# Designing a minibinder for a hemerythrin-like protein

The target is a hemerythrin-like domain-containing protein from Alphaproteobacteria: MSVLDKVIAAVTPPESAEARIKAREEARRTAMSGDWLDQILTHHEQIDAAFDRAEAATDAGERMTALKELGALLTGHSMAEEAVVYPQLSHDHKGPMGMSYQEQQAAKVQVALLEELDPLSQDWVDKLGHLRGAVAHHIYEEEGSRFLKLHEELPPDVQARMTKRYREETKRYGAGLA

The starting binder has 68 residues: SAAEALKAELVARLKDLIARVKEKHGNRYLTPAQAETMIRDLEAAPSLETQRRVFGYLERRNRFYLNQ

Backbone model:
């Protein structure tokens, strides 16, 4: 029985890290300063930085502090996206949008379970890595496809309302989001 | 123990919700593999508090699917 069998839930993104970088760059070129997409990209960068801090931390206290920060960012960010952006992506919620909601719920569950693990264990390190892979892929789908297309297609007045509403929702959660 | 009793109750309730989603929508929103993962994740929660948190997330998502 290999160690690999015990990590069967591992998520390896099909895209390259270079592809994720290019998707982010294209999304940044598309976003207008301060609009809903620009705000989302800032939050994605904060989530990336929170993962970096969690992975760089080596003592238990720092790991748990970084994990709590990451959990707060993921929760606040996902709730704002689900309230403001996701309704624009699907009219009947029967297709790929079910997958987007599932991915966000799964990330929150994994954070809760990760908080129960010994922060100095290999299991903690492995689960954090799997969580990061899943979140990175989800963000890539948003930045390189779903949100980019939405920004190109939606009328300016709809986008202005989304921008205001996204800002309001992120203030409601207060978890370091601008 | 109280934690084992609560987990068993919450797992049973989660399985019921999953079955209702499958009856209404088939695999459109939740595949068998995803459903197995939800159950496994809930079973992995060791404390009463974490069991309630994890179940809360899973329940809310399945009820959202039922409303579609």
């Amino acid at each position: 029985m290999s160690v690999l069998d015990k990590v069967i839930a591992a998520v390896t993104p099909p895209e390259s890290a270079e592809a994720r970088i290019k998707a982010r760059e294209e999304a940044r070129r598309t976003a207008m300063s301060g609009d809903w997409l620009d705000q989302i990209l800032t939050h994605h960068e904060q989530i990336d930085a929170a993962f970096d801090r969690a992975e760089a931390a080596t003592d238990a206290g720092e790991r748990m502090t970084a994990l709590k920060e990451l959990g707060a960012l993921l929760t606040g960010h996902s709730m704002a996206e689900e309230a403001v952006v996701y309704p624009q992506l699907s009219h009947d919620h029967k297709g790929p949008m079910g997958m987007s909601y599932q991915e966000q719920q799964a990330a929150k569950v994994q954070v809760a379970l990760l908080e129960e693990l010994d922060p100095l264990s290999q299991d903690w390190v492995d689960k954090l890595g799997h969580l990061r892979g899943a979140v990175a892929h989800h963000i890539y789908e948003e930045e390189g496809s779903r949100f980019l297309k939405l920004h190109e297609e939606l009328p300016p007045d709809v986008q202005a309302r989304m921008t205001k509403r996204y800002r309001e929702e992120t203030k409601r959660y207060g978890a370091g989001l601008a | 123990s109280a934690a084992e009793a609560l987990k068993a109750e919450l797992v049973a309730r989660l399985k019921d919700l999953i079955a209702r989603v499958k009856e209404k929508h088939g695999n459109r929103y939740l595949t068998p593999a995803q459903a197995e993962t939800m159950i496994r994740d809930l079973e992995a929660a060791p404390s009463l508090e974490t069991q309630r948190r994890v179940f809360g997330y899973l329940e809310r998502r399945n009820r959202f699917y039922l409303n579609q």

The site is a helical stretch of the target running roughly from K94 to E116. It offers M97, G98 and Y101 at one end, then polar Q102, Q105 and K108, a hydrophobic patch of V109, A112 and L113, and acidic E115 and E116. The binder meets it with helices 2 and 3 and nearby loops. All structures and binding effects here are model predictions, so experiments might show something different.

Each mutant is made from, and compared with, the current lead: the best design so far.

## Helices 2 and 3

How does T to K at position 50 alter the way the binder recognises the target? Predicted recognition worsens greatly. The binder's T50, in helix 3, lies against target E116 and hydrogen-bonds to it, while the mutant has no reliable placement. Lysine might seem a natural partner for glutamate, but this spot probably suits a short polar side chain.

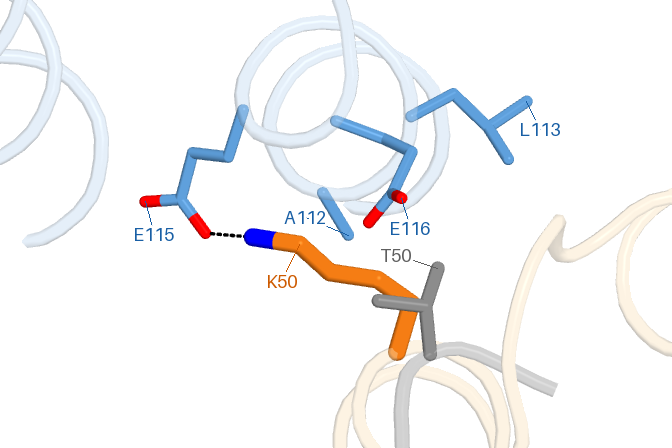
T to K at position 50 near target A112, E115 and E116, with the old side chain gray, the new one orange and target residues blue. Each close-up shows one of several predicted models, with close polar atoms joined by dashes; the text counts only contacts that most of the models share.

How would K to R at position 15, A to E at 33, Y to L at 57 and R to E at 63 change the interaction? They are predicted to strengthen it, and this mutant becomes the current lead. L57 keeps tyrosine's contacts with target K108 and V109 and adds a backbone hydrogen bond to Q105, while binder Y65 gains contact with target Y101. The other mutated positions make no lasting contact, so L57 is a plausible but unproven cause.

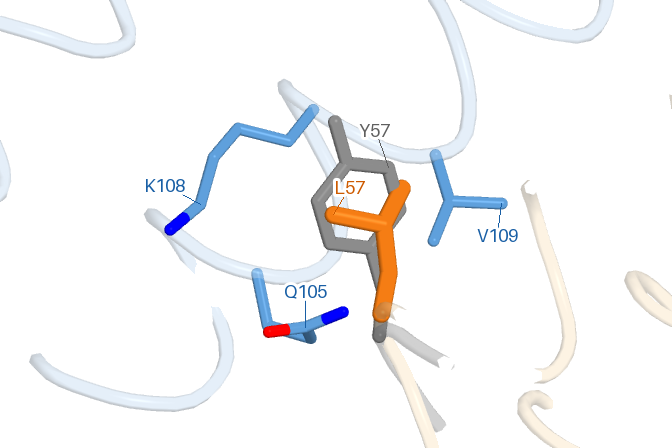
Y to L at position 57, with target Q105, K108 and V109.

Should the mutant with E to R at position 36, V to A at 54, L to K at 58 and F to A at 64 be considered a gain-of-binding variant? No, it loses heavily in predicted binding. In the current lead, V54 rests on target V109, F64 rests on Y101, L58 grazes Q105 and V109, and E36 has no steady partner. The mutant docks uncertainly, perhaps because it trims hydrophobic side chains and brings a charge near V109.

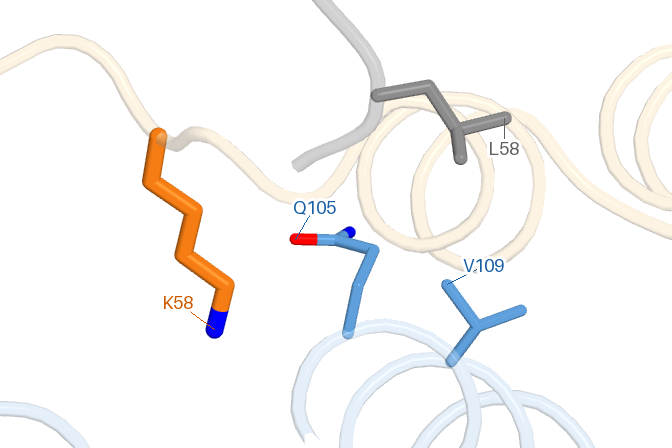
L to K at position 58, overlaid on the earlier pose, with target Q105 and V109.

How does Q to A at position 34 alter recognition? It worsens sharply in the model. Both side chains touch target Q102 from helix 2, but binder Y65 loses its hydrogen bond to that residue. Glutamine may help organise this polar corner.

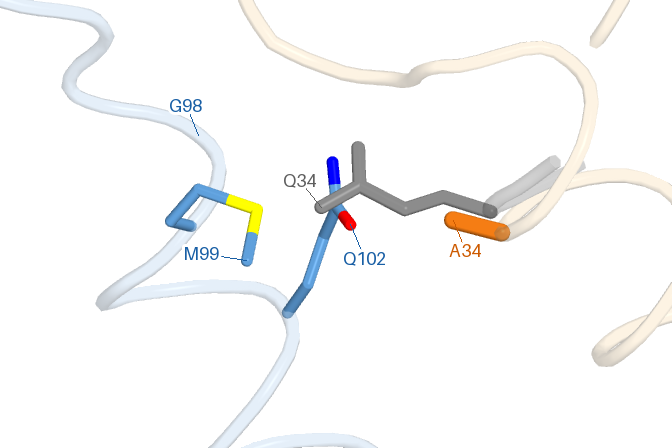
Q to A at position 34, with target G98, M99 and Q102.

## The loop before helix 2 and the helical face

How would R to D at position 28 change the interaction? It is expected to weaken it greatly. The binder's R28 forms backbone-to-backbone hydrogen bonds with target M97 and G98, and with aspartate no convincing complex emerges. Those bonds do not involve the side chain, so the contacts leave the loss unexplained.

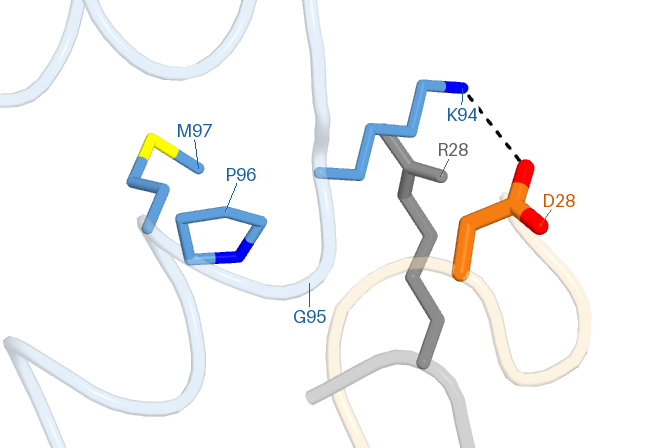
R to D at position 28, with target K94, G95, P96 and M97.

Do Y to L at position 29, L to Q at 30, R to D at 53 and Y to R at 65 make a gain-of-binding variant? No, computed binding falls steeply. Beforehand, Y29 touches target M97, L30 brushes Q102, R53 meets A112 and pairs with E115, and Y65 engages Y101 and Q102. Afterwards the binder's position is uncertain. Repulsion between D53 and target E115 is one of several possible causes.

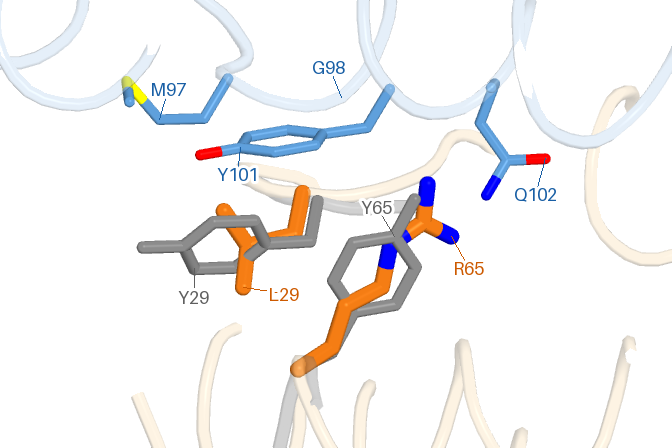
Y to R at position 65 and Y to L at 29, overlaid on the earlier pose, with target M97, Y101 and Q102.

How does L to K at position 57 affect recognition? Predicted recognition becomes far worse. Leucine lies against target K108 and V109, whereas the lysine mutant finds no dependable fit. A positive charge is probably unwelcome beside another lysine and a hydrophobic valine.

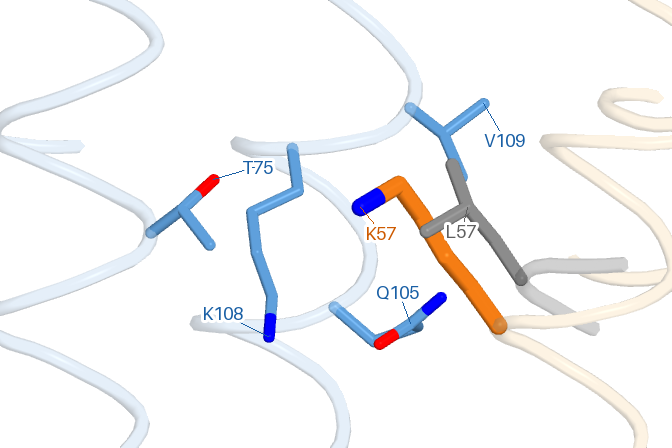
L to K at position 57, with target Q105, K108 and V109.

How would L to I at position 30, M to Y at 38, D to E at 41 and Y to N at 65 change the interaction? They would weaken it severely, the model suggests. L30 and M38 only skim target Q102, but D41 contacts V109 and L113 and hydrogen-bonds to Q110, and Y65 meets Y101 and Q102. The mutant cannot be placed reliably, and no single mutation can be blamed.

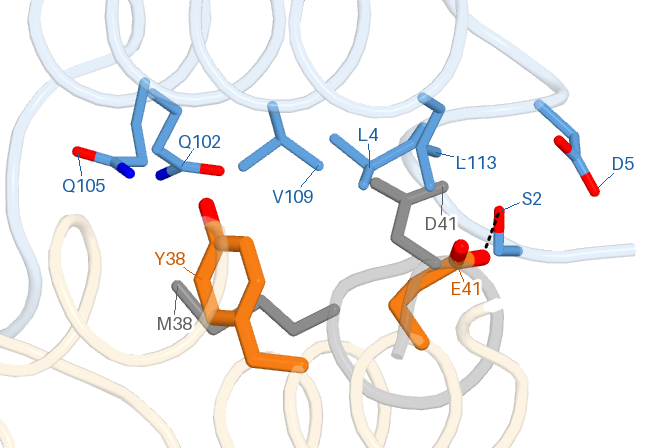
D to E at position 41 and M to Y at 38, with target Q102, Q105, V109 and L113.

## The loop between helices 2 and 3

Should P to K at position 46 be considered a gain-of-binding mutation? Yes, the predicted gain is large, and this mutant becomes the current lead. K46 keeps proline's contact with target E116, and the backbones of binder K46 and S47 now hydrogen-bond to that glutamate. Binder A44 also reaches target L113. Replacing proline frees a backbone NH and may let the loop settle, while the positive charge may suit this acidic end.

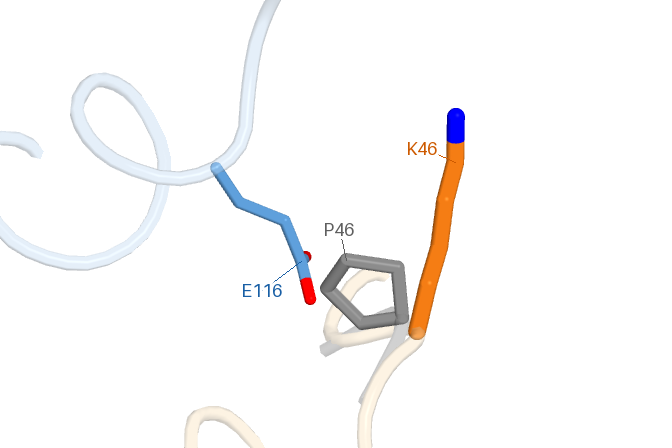
P to K at position 46, with target E116.

How do R to I at position 28, A to L at 45, K to N at 46 and L to K at 58 alter recognition? Modelled recognition deteriorates badly. In the current lead, R28 bonds through its backbone to target G98, A45 grazes L113 and E116, K46 holds E116, and L58 covers Q105 and V109. The mutant yields no trustworthy complex, and the damage could arise at any of these places.

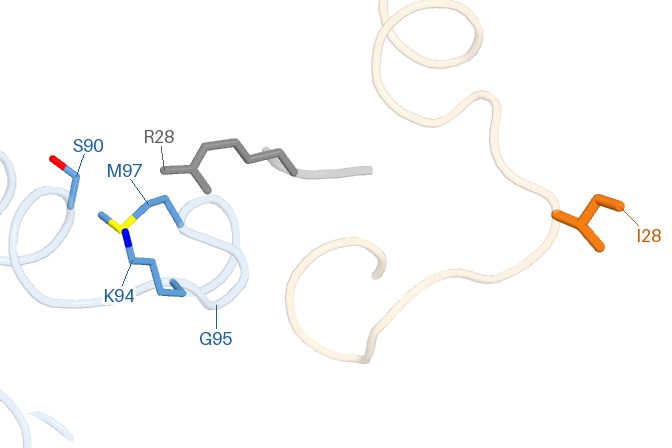
R to I at position 28, overlaid on the earlier pose, with target K94, G95 and M97.

How would S to R at position 47 change the interaction? By prediction, it likely wouldn't, and the current lead keeps serine. Arginine trades serine's side-chain hydrogen bond to target E116 for packing, while the backbone bond survives. Binder contacts with target G98 and Y101 are lost without evident net cost. The backbone may matter most at this position.

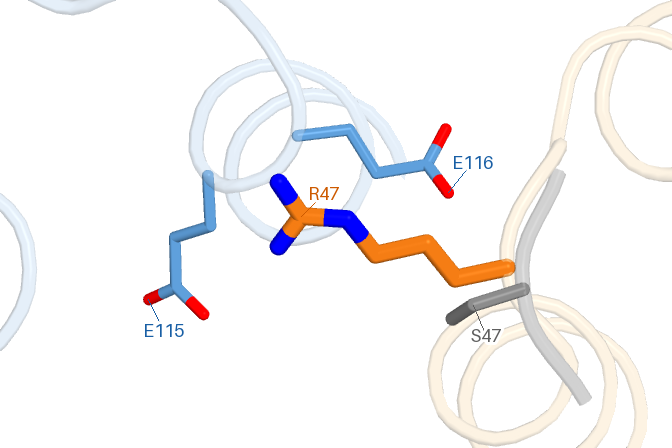
S to R at position 47, with target E115 and E116.

## Along the target helix

Is R to V at position 61 a gain-of-binding mutation? Yes, it gains predicted binding, and the mutant becomes the current lead. R61 forms a salt bridge with target E82 and touches Y101 and Q105, but sits near positively charged K108. Valine nestles against Q102 and Q105. Binder F64 gains contact with target M97 and G98, and T50 with A112, while binder R28, Y29 and Q34 lose contacts. Less repulsion and closer helix 3 packing may outweigh the lost salt bridge.

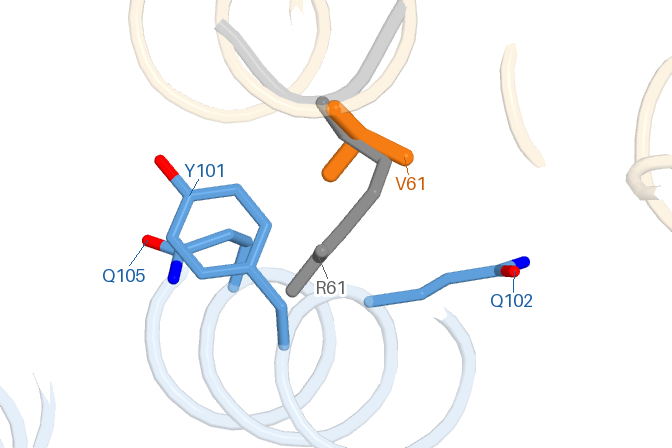
R to V at position 61, with the old binder overlaid on the new pose beside target Y101, Q102 and Q105.

How does D to L at position 41 alter recognition? It is predicted to worsen greatly. Leucine still touches target V109 and L113 and even reaches I8, but cannot make aspartate's hydrogen bond to Q110. Binder Y65 also loses packing against target G98. The bond to Q110 appears to be worth more than extra hydrophobic contact.

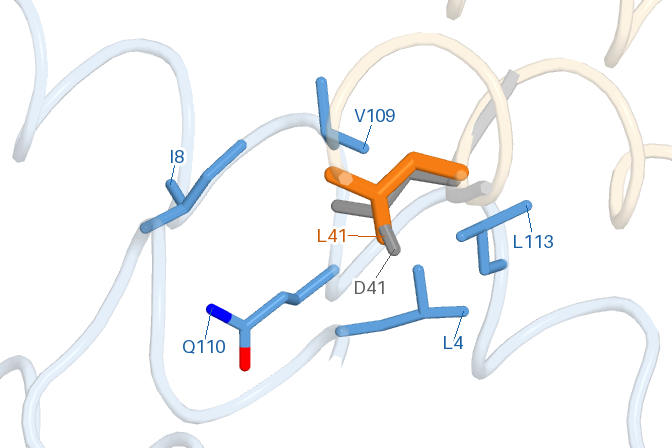
D to L at position 41, with target I8, V109, Q110 and L113.

How would R to K at position 53 change the interaction? Its computed strength would stay about the same, so arginine remains. Lysine keeps the contact with target A112 but drops the salt bridge to E115, suggesting that this bridge adds little.

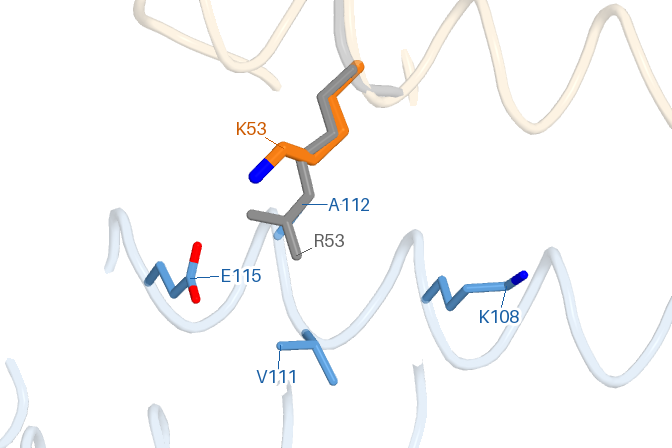
R to K at position 53, with target A112 and E115.

Should A to N at position 45 count as a gain-of-binding mutation? No, it brings a large predicted loss. Alanine only brushes target L113 and E116, and asparagine makes no lasting contact. However, the binder shifts, so A44 no longer rests on target L113, nor K46 on E116. A small residue probably helps preserve the loop's shape.

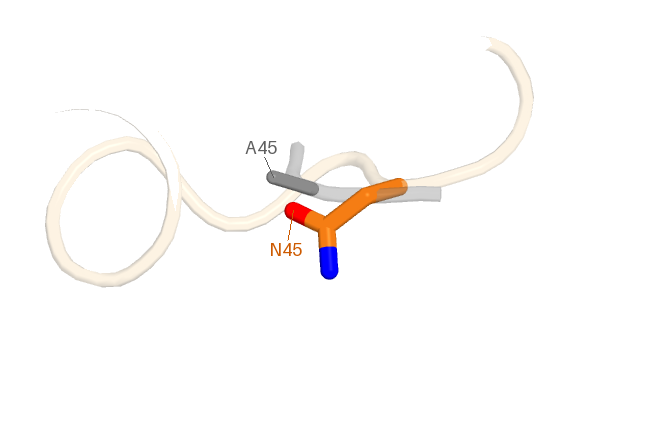
A to N at position 45, with the old binder overlaid on the new pose.

## The contact face of helix 3

How do R to M at position 53, L to D at 57, V to I at 61 and Y to F at 65 alter recognition? It becomes much worse in the model. M53 loses the salt bridge to target E115 and hardly reaches A112, while F65 lacks the hydroxyl that bonds to G98 and Q102. D57 and I61 keep their predecessors' partners, although D57 puts a charge against target V109. Any of these changes could contribute.

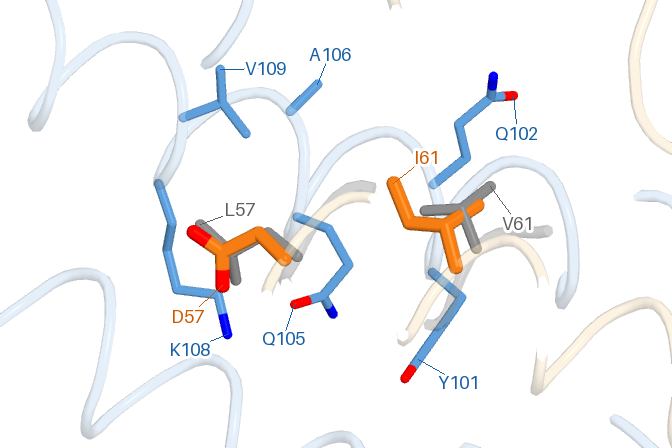
V to I at position 61 and L to D at 57, with target Q102, Q105, K108 and V109.

How would L to V at position 57 change the interaction? It is predicted to weaken it, so leucine stays. Valine retains target K108 and V109 and adds Q105, and binder R28 and Y29 reach target H93. Yet binder V61 loses target Q102, and Y65 loses G98. The shorter, branched side chain may seat helix 3 less well.

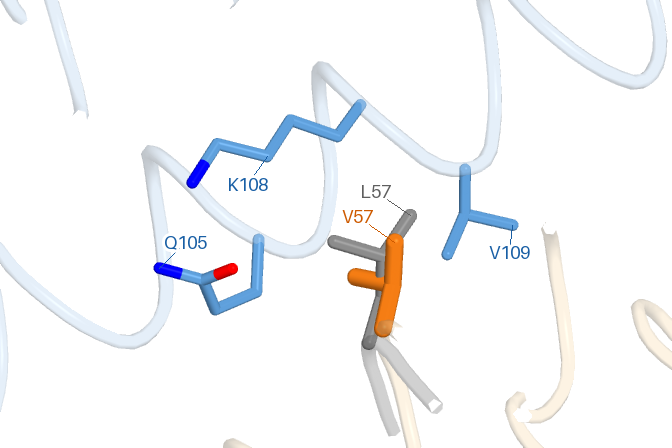
L to V at position 57, with target Q105, K108 and V109.

## The whole interface

The best design, predicted to bind far better than the start, carries R15, E33, K46, L57, V61 and E63: SAAEALKAELVARLRDLIARVKEKHGNRYLTPEQAETMIRDLEAAKSLETQRRVFGLLERVNEFYLNQ

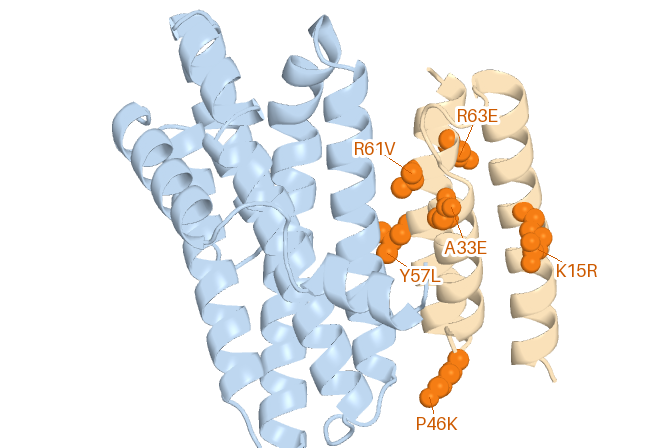
The final complex, with the target pale blue, the binder pale orange and side chains that differ from the start as orange spheres.

The predictions favor a binder whose helix 3 presents a largely hydrophobic face. V54, L57 and L58 gather around target V109, with leucine preferred to valine or lysine at 57. Compact V61 meets target Q102 and Q105, while aromatic F64 and Y65 cover the region around G98, with Y65 adding hydrogen bonds. Positions 54, 58, 64 and 65 change only in combinations, so their individual needs are less certain.

They also favor well-placed polar groups: D41 for target Q110, and short T50 plus the backbone of residues 46 and 47 for target E116. Lysine is preferred to proline at 46, small alanine suits 45, and glutamine is preferred to alanine at 34. Position 47 tolerates arginine, and 53 tolerates lysine.

The predictions disfavor positive charge at 57 or 61 near target K108, lysine at 50, aspartate at 28, and trading the hydrogen bond at 41 for hydrophobic contact.